The binder covered a patch of β-strands and neighboring loops on a bacterial DUF2185 domain-containing protein, where aromatic and aliphatic side chains lie among several acidic ones. All structures here were modeled, so every effect on binding is a prediction rather than a measurement.

Target sequence: MRNKKFPFSDAPNTACFTCCHVLEENKPILYVSYDEDGYWQFLCGGNHKEEDARVVSLVSILNIDETMGDLAELDYGECAEAESITSDWIVSRMNK

Starting minibinder, 82 residues: NPANSGRNLAAMRYAEVSSEEGARAFRARLQARADELRRREGDTPRYRRIEELLAAADRYIGQRDFKRVLRLFMQIEALLNQ

Structure prediction before any mutation:
Amino acid sequence: MRNKKFPFSDAPNTACFTCCHVLEENKPILYVSYDEDGYWQFLCGGNHKEEDARVVSLVSILNIDETMGDLAELDYGECAEAESITSDWIVSRMNK
Amino acid sequence: NPANSGRNLAAMRYAEVSSEEGARAFRARLQARADELRRREGDTPRYRRIEELLAAADRYIGQRDFKRVLRLFMQIEALLNQ
């Protein structure tokens, strides 16, 4: 981990979204998106409201779950979903 | 896909950052939070960085480049939430 190259092309201090369920309730990250405008999101598998939003650094996400580096090659406009922490990621296009 | 409507936090949180009026309103609330940080912690490098980002956002609001404004507001919030 310490000698591992940062897996994202974005800088470690890049701001990204997560939800209070991941950050404060320790729910697993099960939805990841990299939208057309270059915003990363790392969310639990549930539905979200505005007040659930948390903005953190990208490196903070890796501190929560280092396996998020495996999704670093998502292209603009793509998202990935998993049904559980043991399920495969399913990559698809984001809807607007 | 309507099932994914609750999964675009940028669209939810920054919805008003799509017009000059909305962007300036959001900017004002960020300034209030920055002022509180300054009162609590003083003139720190973190506070100075937030002020630099606010000034950059002002320029992009004037240019109506709301995508860049949104990105700058995100950076400011990440610093404020630190």

At the start, binder helix 1 hydrogen-bonded to target Q41, G45 and H48. Helix 2 lay over target F17, and helix 5 reached across target D37, Y39, A15 and V55. Each step was compared with the reference, the best design up to that point.

## Step 1: M12E, M74W

Together, M12E and M74W were predicted to be harmful. In helix 2, M12 had rested against target H48, K49 and E50, whereas glutamate only grazed the latter two. In helix 5, W74 kept target F17 and Y39 but lost target A15. Reduced packing at either position could explain the decline, and the starting design remained the reference.

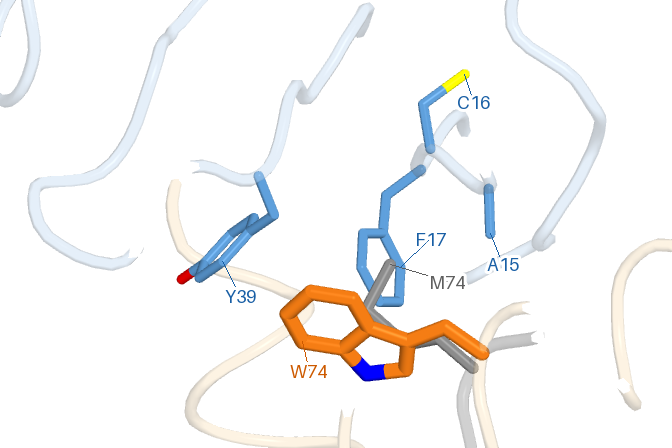
M74W near target A15, F17 and Y39, with the old side chain gray, the new one orange and target residues blue. Only one of the repeated predictions is pictured each time, with dashes for its possible hydrogen bonds; only those that persist from model to model count as bonds in the text.

## Step 2: N4T, G6Y

The helix 1 mutations N4T and G6Y were predicted to be harmless, with no clear gain. Position 4 lost a faint contact with target N95. G6 had hydrogen-bonded through its backbone to target H48, while tyrosine leaned on target N47 instead, perhaps an even trade. Neither mutation was kept.

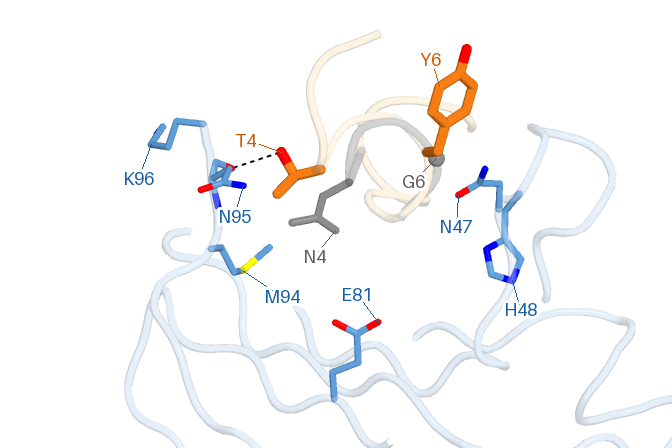
N4T and G6Y with target N47, H48 and N95.

## Step 3: M12S, R13E

With M12S and R13E, the design was expected to be a much weaker binder. It could not be placed reliably on the target, so its contacts were unknown. Serine may have been too short to replace methionine's packing, and glutamate may have been repelled by target E50. The pair was dropped.

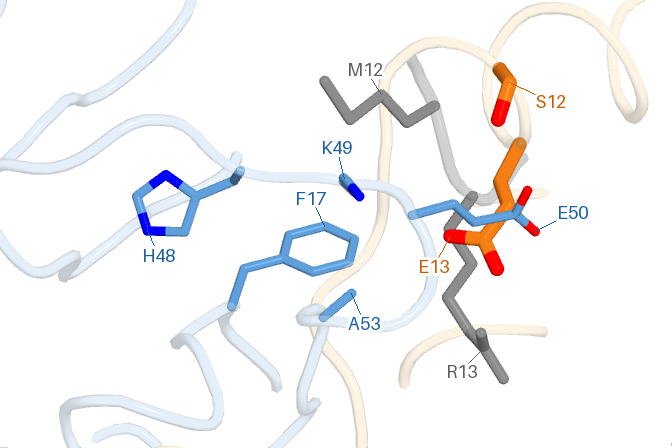
M12S and R13E laid onto the earlier design's pose, near target F17, K49 and E50.

## Step 4: A10I, A23S

A10I with A23S was predicted to be helpful, and the variant became the reference. In helix 2, isoleucine kept alanine's contacts with target F17 and Y39, adding packing and a backbone hydrogen bond with target Q41. Binder A78 also settled against target A15. Position 23, in helix 3, had no lasting target contact, so better filling at position 10 seemed the likelier cause, though it was not tested alone.

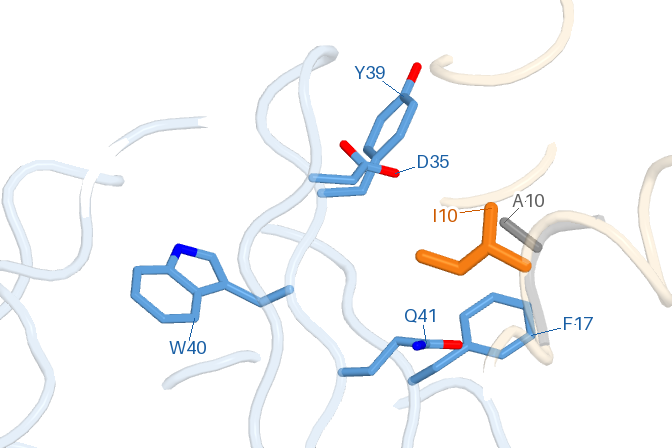
A10I with target F17, Y39 and Q41.

## Step 5: M12Q, A56R

The prediction for M12Q and A56R was that they would be very harmful. Glutamine exchanged methionine's packing on target K49 and E50 for a hydrogen bond to the latter's backbone. Position 56, in helix 4, made no steady target contact in either form. A polar bond may have been a poor substitute for nonpolar packing, and the reference stood.

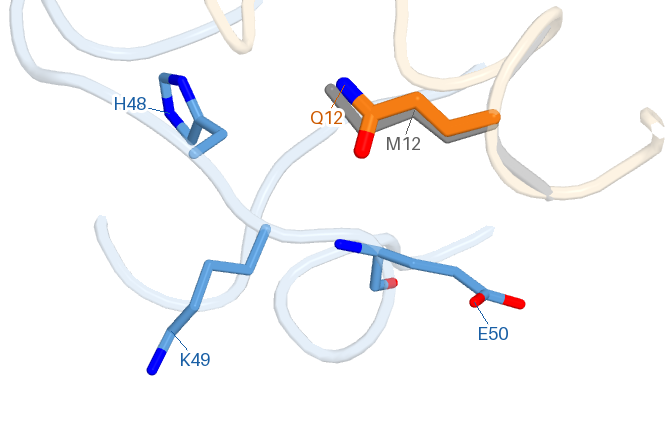
M12Q beside target H48, K49 and E50.

## Step 6: I10R, K67R

I10R and K67R gave what was expected to be a much stronger binder, and both were carried forward. R10 lost target Q41 but still lay against target F17 and Y39, and it formed salt bridges with target D35 and D37. Arginine's long stem and charged tip plausibly suited this aromatic patch with its acidic edge. In helix 5, R67 only brushed target D37 and Y39, where lysine had made a salt bridge and a backbone hydrogen bond.

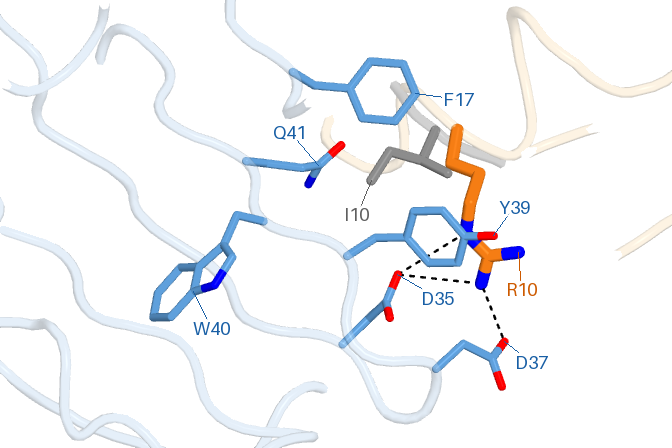
I10R with target F17, D35, D37 and Y39.

## Step 7: R13E, R67E

The charge reversals R13E and R67E were predicted to be harmful. E13 still touched target A53 but sat close to target E50, while E67 replaced arginine's light contacts with a negative charge beside target D37. Repulsion at either site was a likely cost, and neither mutation was retained.

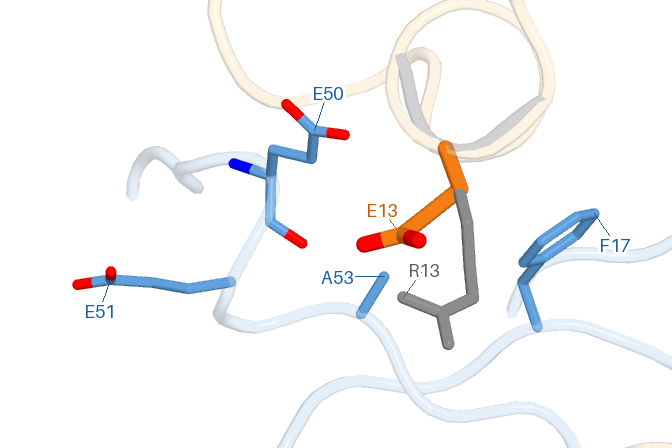
R13E near target F17, E50 and A53.

## Step 8: R10I, E16V

Combining R10I with E16V was predicted to be very helpful, making this the new reference. I10 gave up the salt bridges to target D35 and D37 and recovered target Q41. Further along helix 2, V16 packed against target E50, where glutamate had made no stable contact. Binder R13 gained a salt bridge to target E50, and binder E77 a hydrogen bond to the backbone of target V55, although binder Y14, L70 and R71 lost contacts. Removing an acid near target E50 may have let helix 2 sit more favorably.

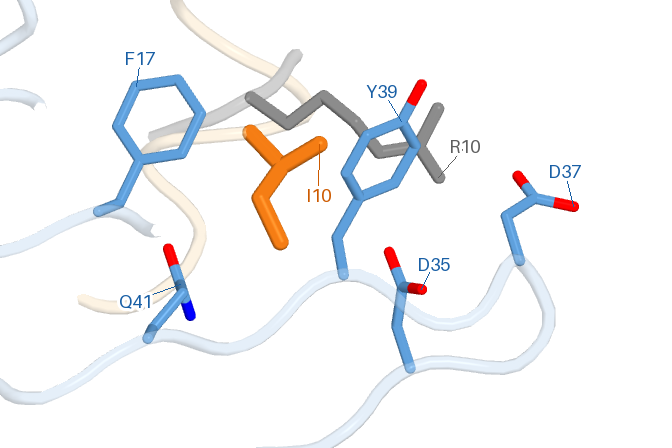
R10I with target F17, D35, D37, Y39 and Q41.

## Step 9: A3Q, V16K

A much weaker binder was expected from A3Q and V16K, which were discarded. In helix 1, position 3 lost only a glancing contact with target N47. K16 lost valine's packing on target E50 and formed no salt bridge despite its opposite charge. Helix 5 also lost contacts with target V55, suggesting that the disturbance spread.

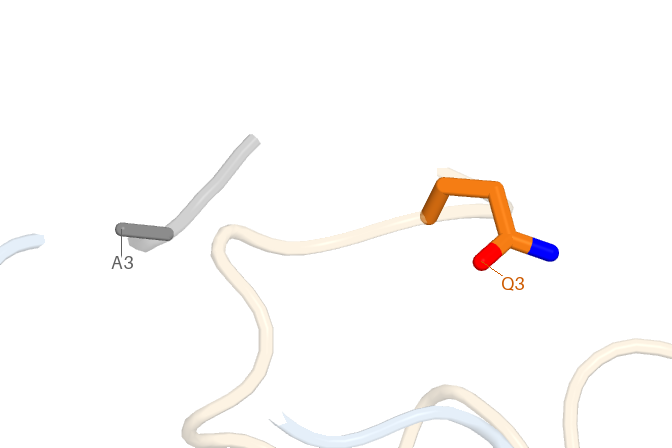
A3Q with the old binder laid onto the new pose and no target residue close enough to draw.

## Step 10: M12H, R67L

M12H and R67L were predicted to be very harmful and were not kept. The binding arrangement was too uncertain for new contacts to be read. In the reference, M12 had packed on target K49 and E50 while R67 merely skimmed target Y39, making the loss of methionine the more plausible cause.

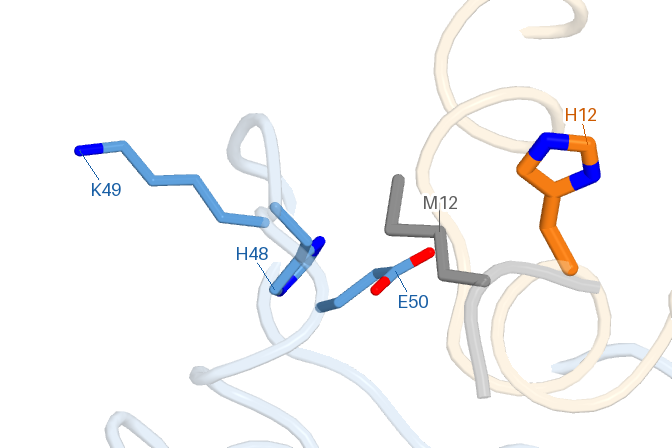
M12H with target H48, K49 and E50.

## Step 11: A3G, N81Q

The variant carrying A3G and N81Q was expected to be neither a stronger nor a weaker binder, so the reference stayed. Position 3 shifted its faint contact from target N47 to target N95. In helix 5, Q81 traded asparagine's hydrogen bond to the backbone of target V55 for packing on target L23 and V56. Binder E77 also lost its hydrogen bond, but gains and losses apparently balanced.

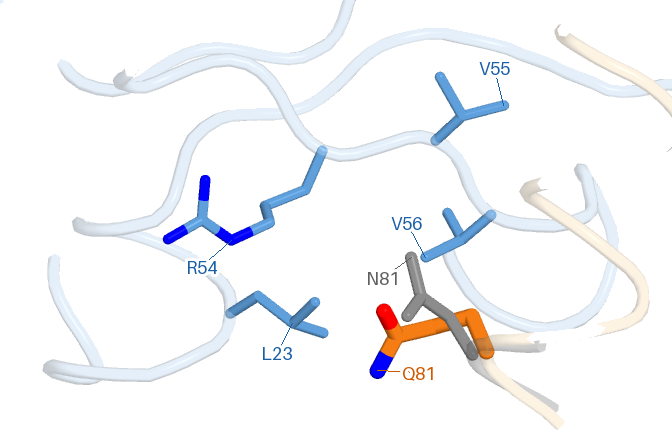
N81Q near target L23, V55 and V56.

## Step 12: I10L, R13Y

Introducing I10L and R13Y was predicted to be harmful. Leucine kept target F17 and Y39 and the backbone hydrogen bond to target Q41, but no longer packed against that glutamine. Y13 reached target V55 and lost the salt bridge to target E50. Either the altered branching or the missing charge could have mattered, and both mutations were set aside.

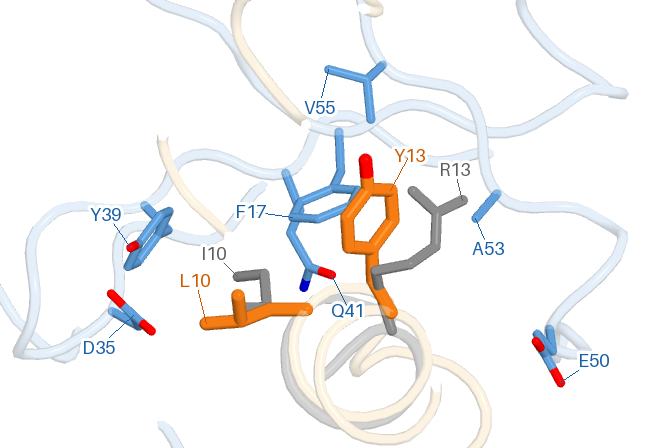
I10L and R13Y with target F17, Q41, E50 and V55.

## Step 13: L9R, E77D

L9R with E77D was expected to yield a much weaker binder, and the reference was unchanged. No dependable model of the complex emerged. L9 had nestled among target F17, L43, H48 and A53, a largely nonpolar pocket probably unsuited to arginine. The shorter D77 may also have failed to reach the backbone of target V55.

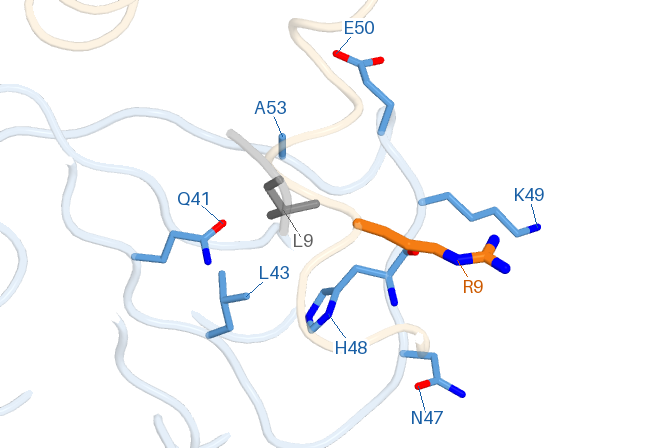
L9R laid onto the earlier design's pose, near target L43, H48 and A53.

## Step 14: R13A, V16I

As a pair, R13A and V16I were predicted to be very harmful. A13 still touched target F17 but could not form a salt bridge with target E50, against which I16 packed as valine had. New helix 5 contacts with target D37 and Y39 apparently did not offset the missing bridge and losses at target H48 and V55. The variant was dropped.

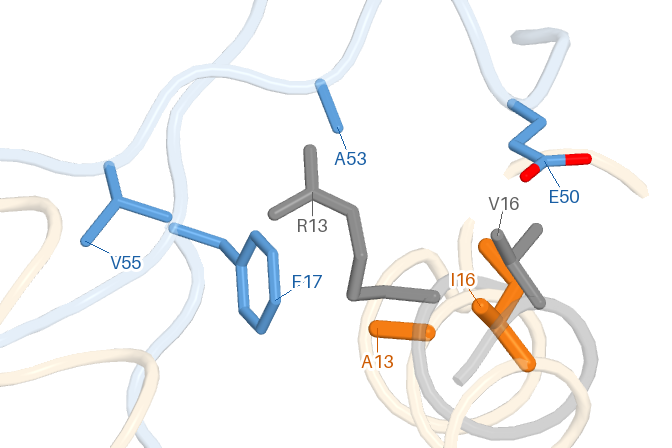
R13A and V16I beside target F17, E50 and A53.

## Step 15: Q75D, N81D

After Q75D and N81D in helix 5, the design was expected to be a far weaker binder and was not retained. Position 75 stayed in marginal contact with target A15. D81 lost asparagine's hydrogen bond to the backbone of target V55, and binder E77 lost its own. Aspartate lacks asparagine's side-chain hydrogen-bond donor, and added negative charge may also have been unfavorable.

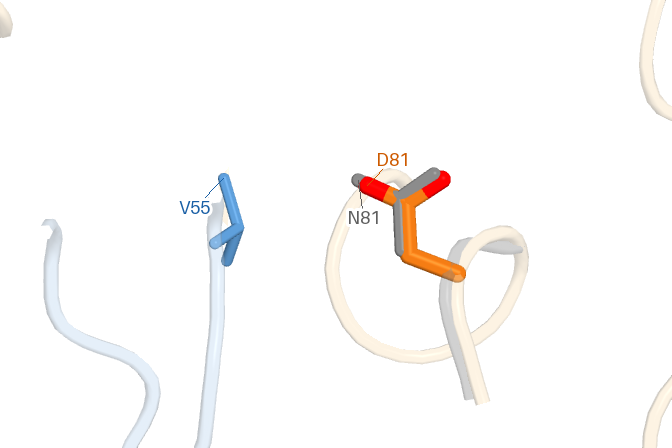
N81D near target V55, with the old binder laid onto the new pose.

## Step 16: N4A, E77T

N4A and E77T were predicted to be harmful, leaving the reference in place. A4 packed on target N95, which asparagine had hardly touched. T77 kept packing on target V55 but lost the hydrogen bond to its backbone and the contact with target R54. Threonine's shorter reach probably outweighed the contacts gained elsewhere.

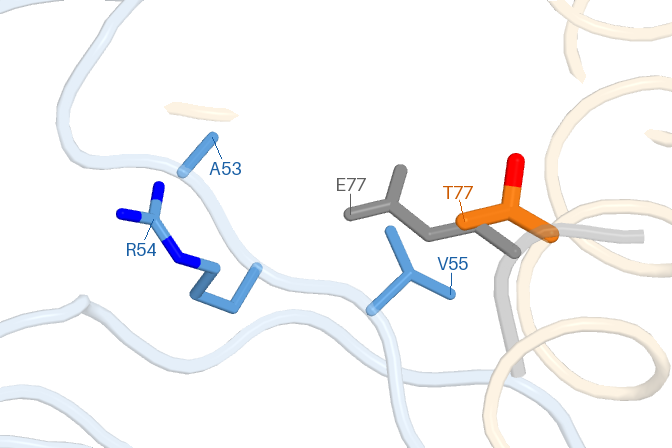
E77T with target A53, R54 and V55.

## Step 17: G6R, I10R

For G6R and I10R, the expectation was a much weaker binder, and neither was kept. R6 gained packing on target N47 but retained only part of glycine's hydrogen bonding to target H48. R10 again exchanged target Q41 for salt bridges with target D35 and D37, while binder V16 lost target E50 and helix 5 lost contacts with target V55. Since I10R had accompanied a large predicted gain in step 6, the cost may have come from G6R or from a poor fit between R10 and the arrangement adopted with V16.

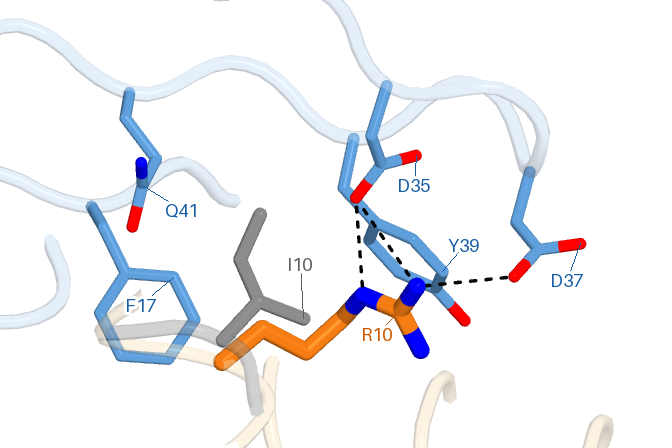
I10R among target F17, D35, D37, Y39 and Q41.

## What the predictions favored

The best design came from step 8. It carried A10I, E16V, A23S and K67R and was expected to be a much stronger binder than the start, with a confidently modeled interface.

Final sequence: NPANSGRNLIAMRYAVVSSEEGSRAFRARLQARADELRRREGDTPRYRRIEELLAAADRYIGQRDFRRVLRLFMQIEALLNQ

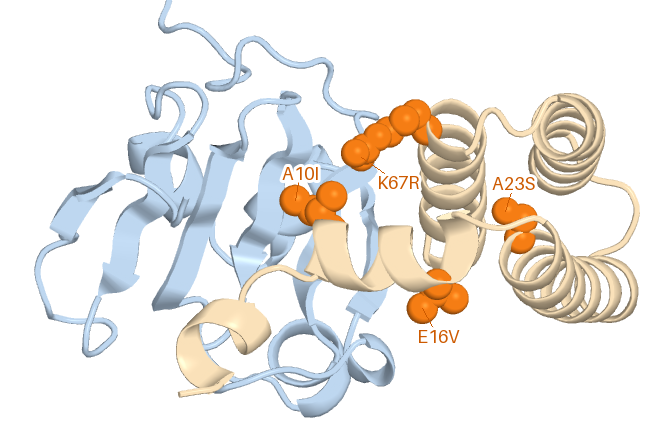
The final complex, with the target pale blue, the binder pale orange and side chains that differ from the start as orange spheres.

Because mutations came in pairs, preferences at single positions remained inferences. The predictions favored a nonpolar center around target F17, with binder L9 in the pocket beside target L43, and binder I10 and M74 against target Y39. Arginine also served at position 10, but only in the variant with G6 and E16. Around target E50, the favored binder residues were a flexible, nonpolar M12, a positive R13 and a small, hydrophobic V16.

Polar contacts held the edges. Binder G6 hydrogen-bonded to target H48, and binder R7, never varied, paired with target E81. Binder E77 and N81 bonded to the backbone of target V55, with glutamine also tolerated at position 81.

The predictions disfavored variants that put acids near target D37 or E50, charged binder position 9 or 16, replaced M12, removed the positive charge of R13, shortened E77, or added aspartates at binder positions 75 and 81.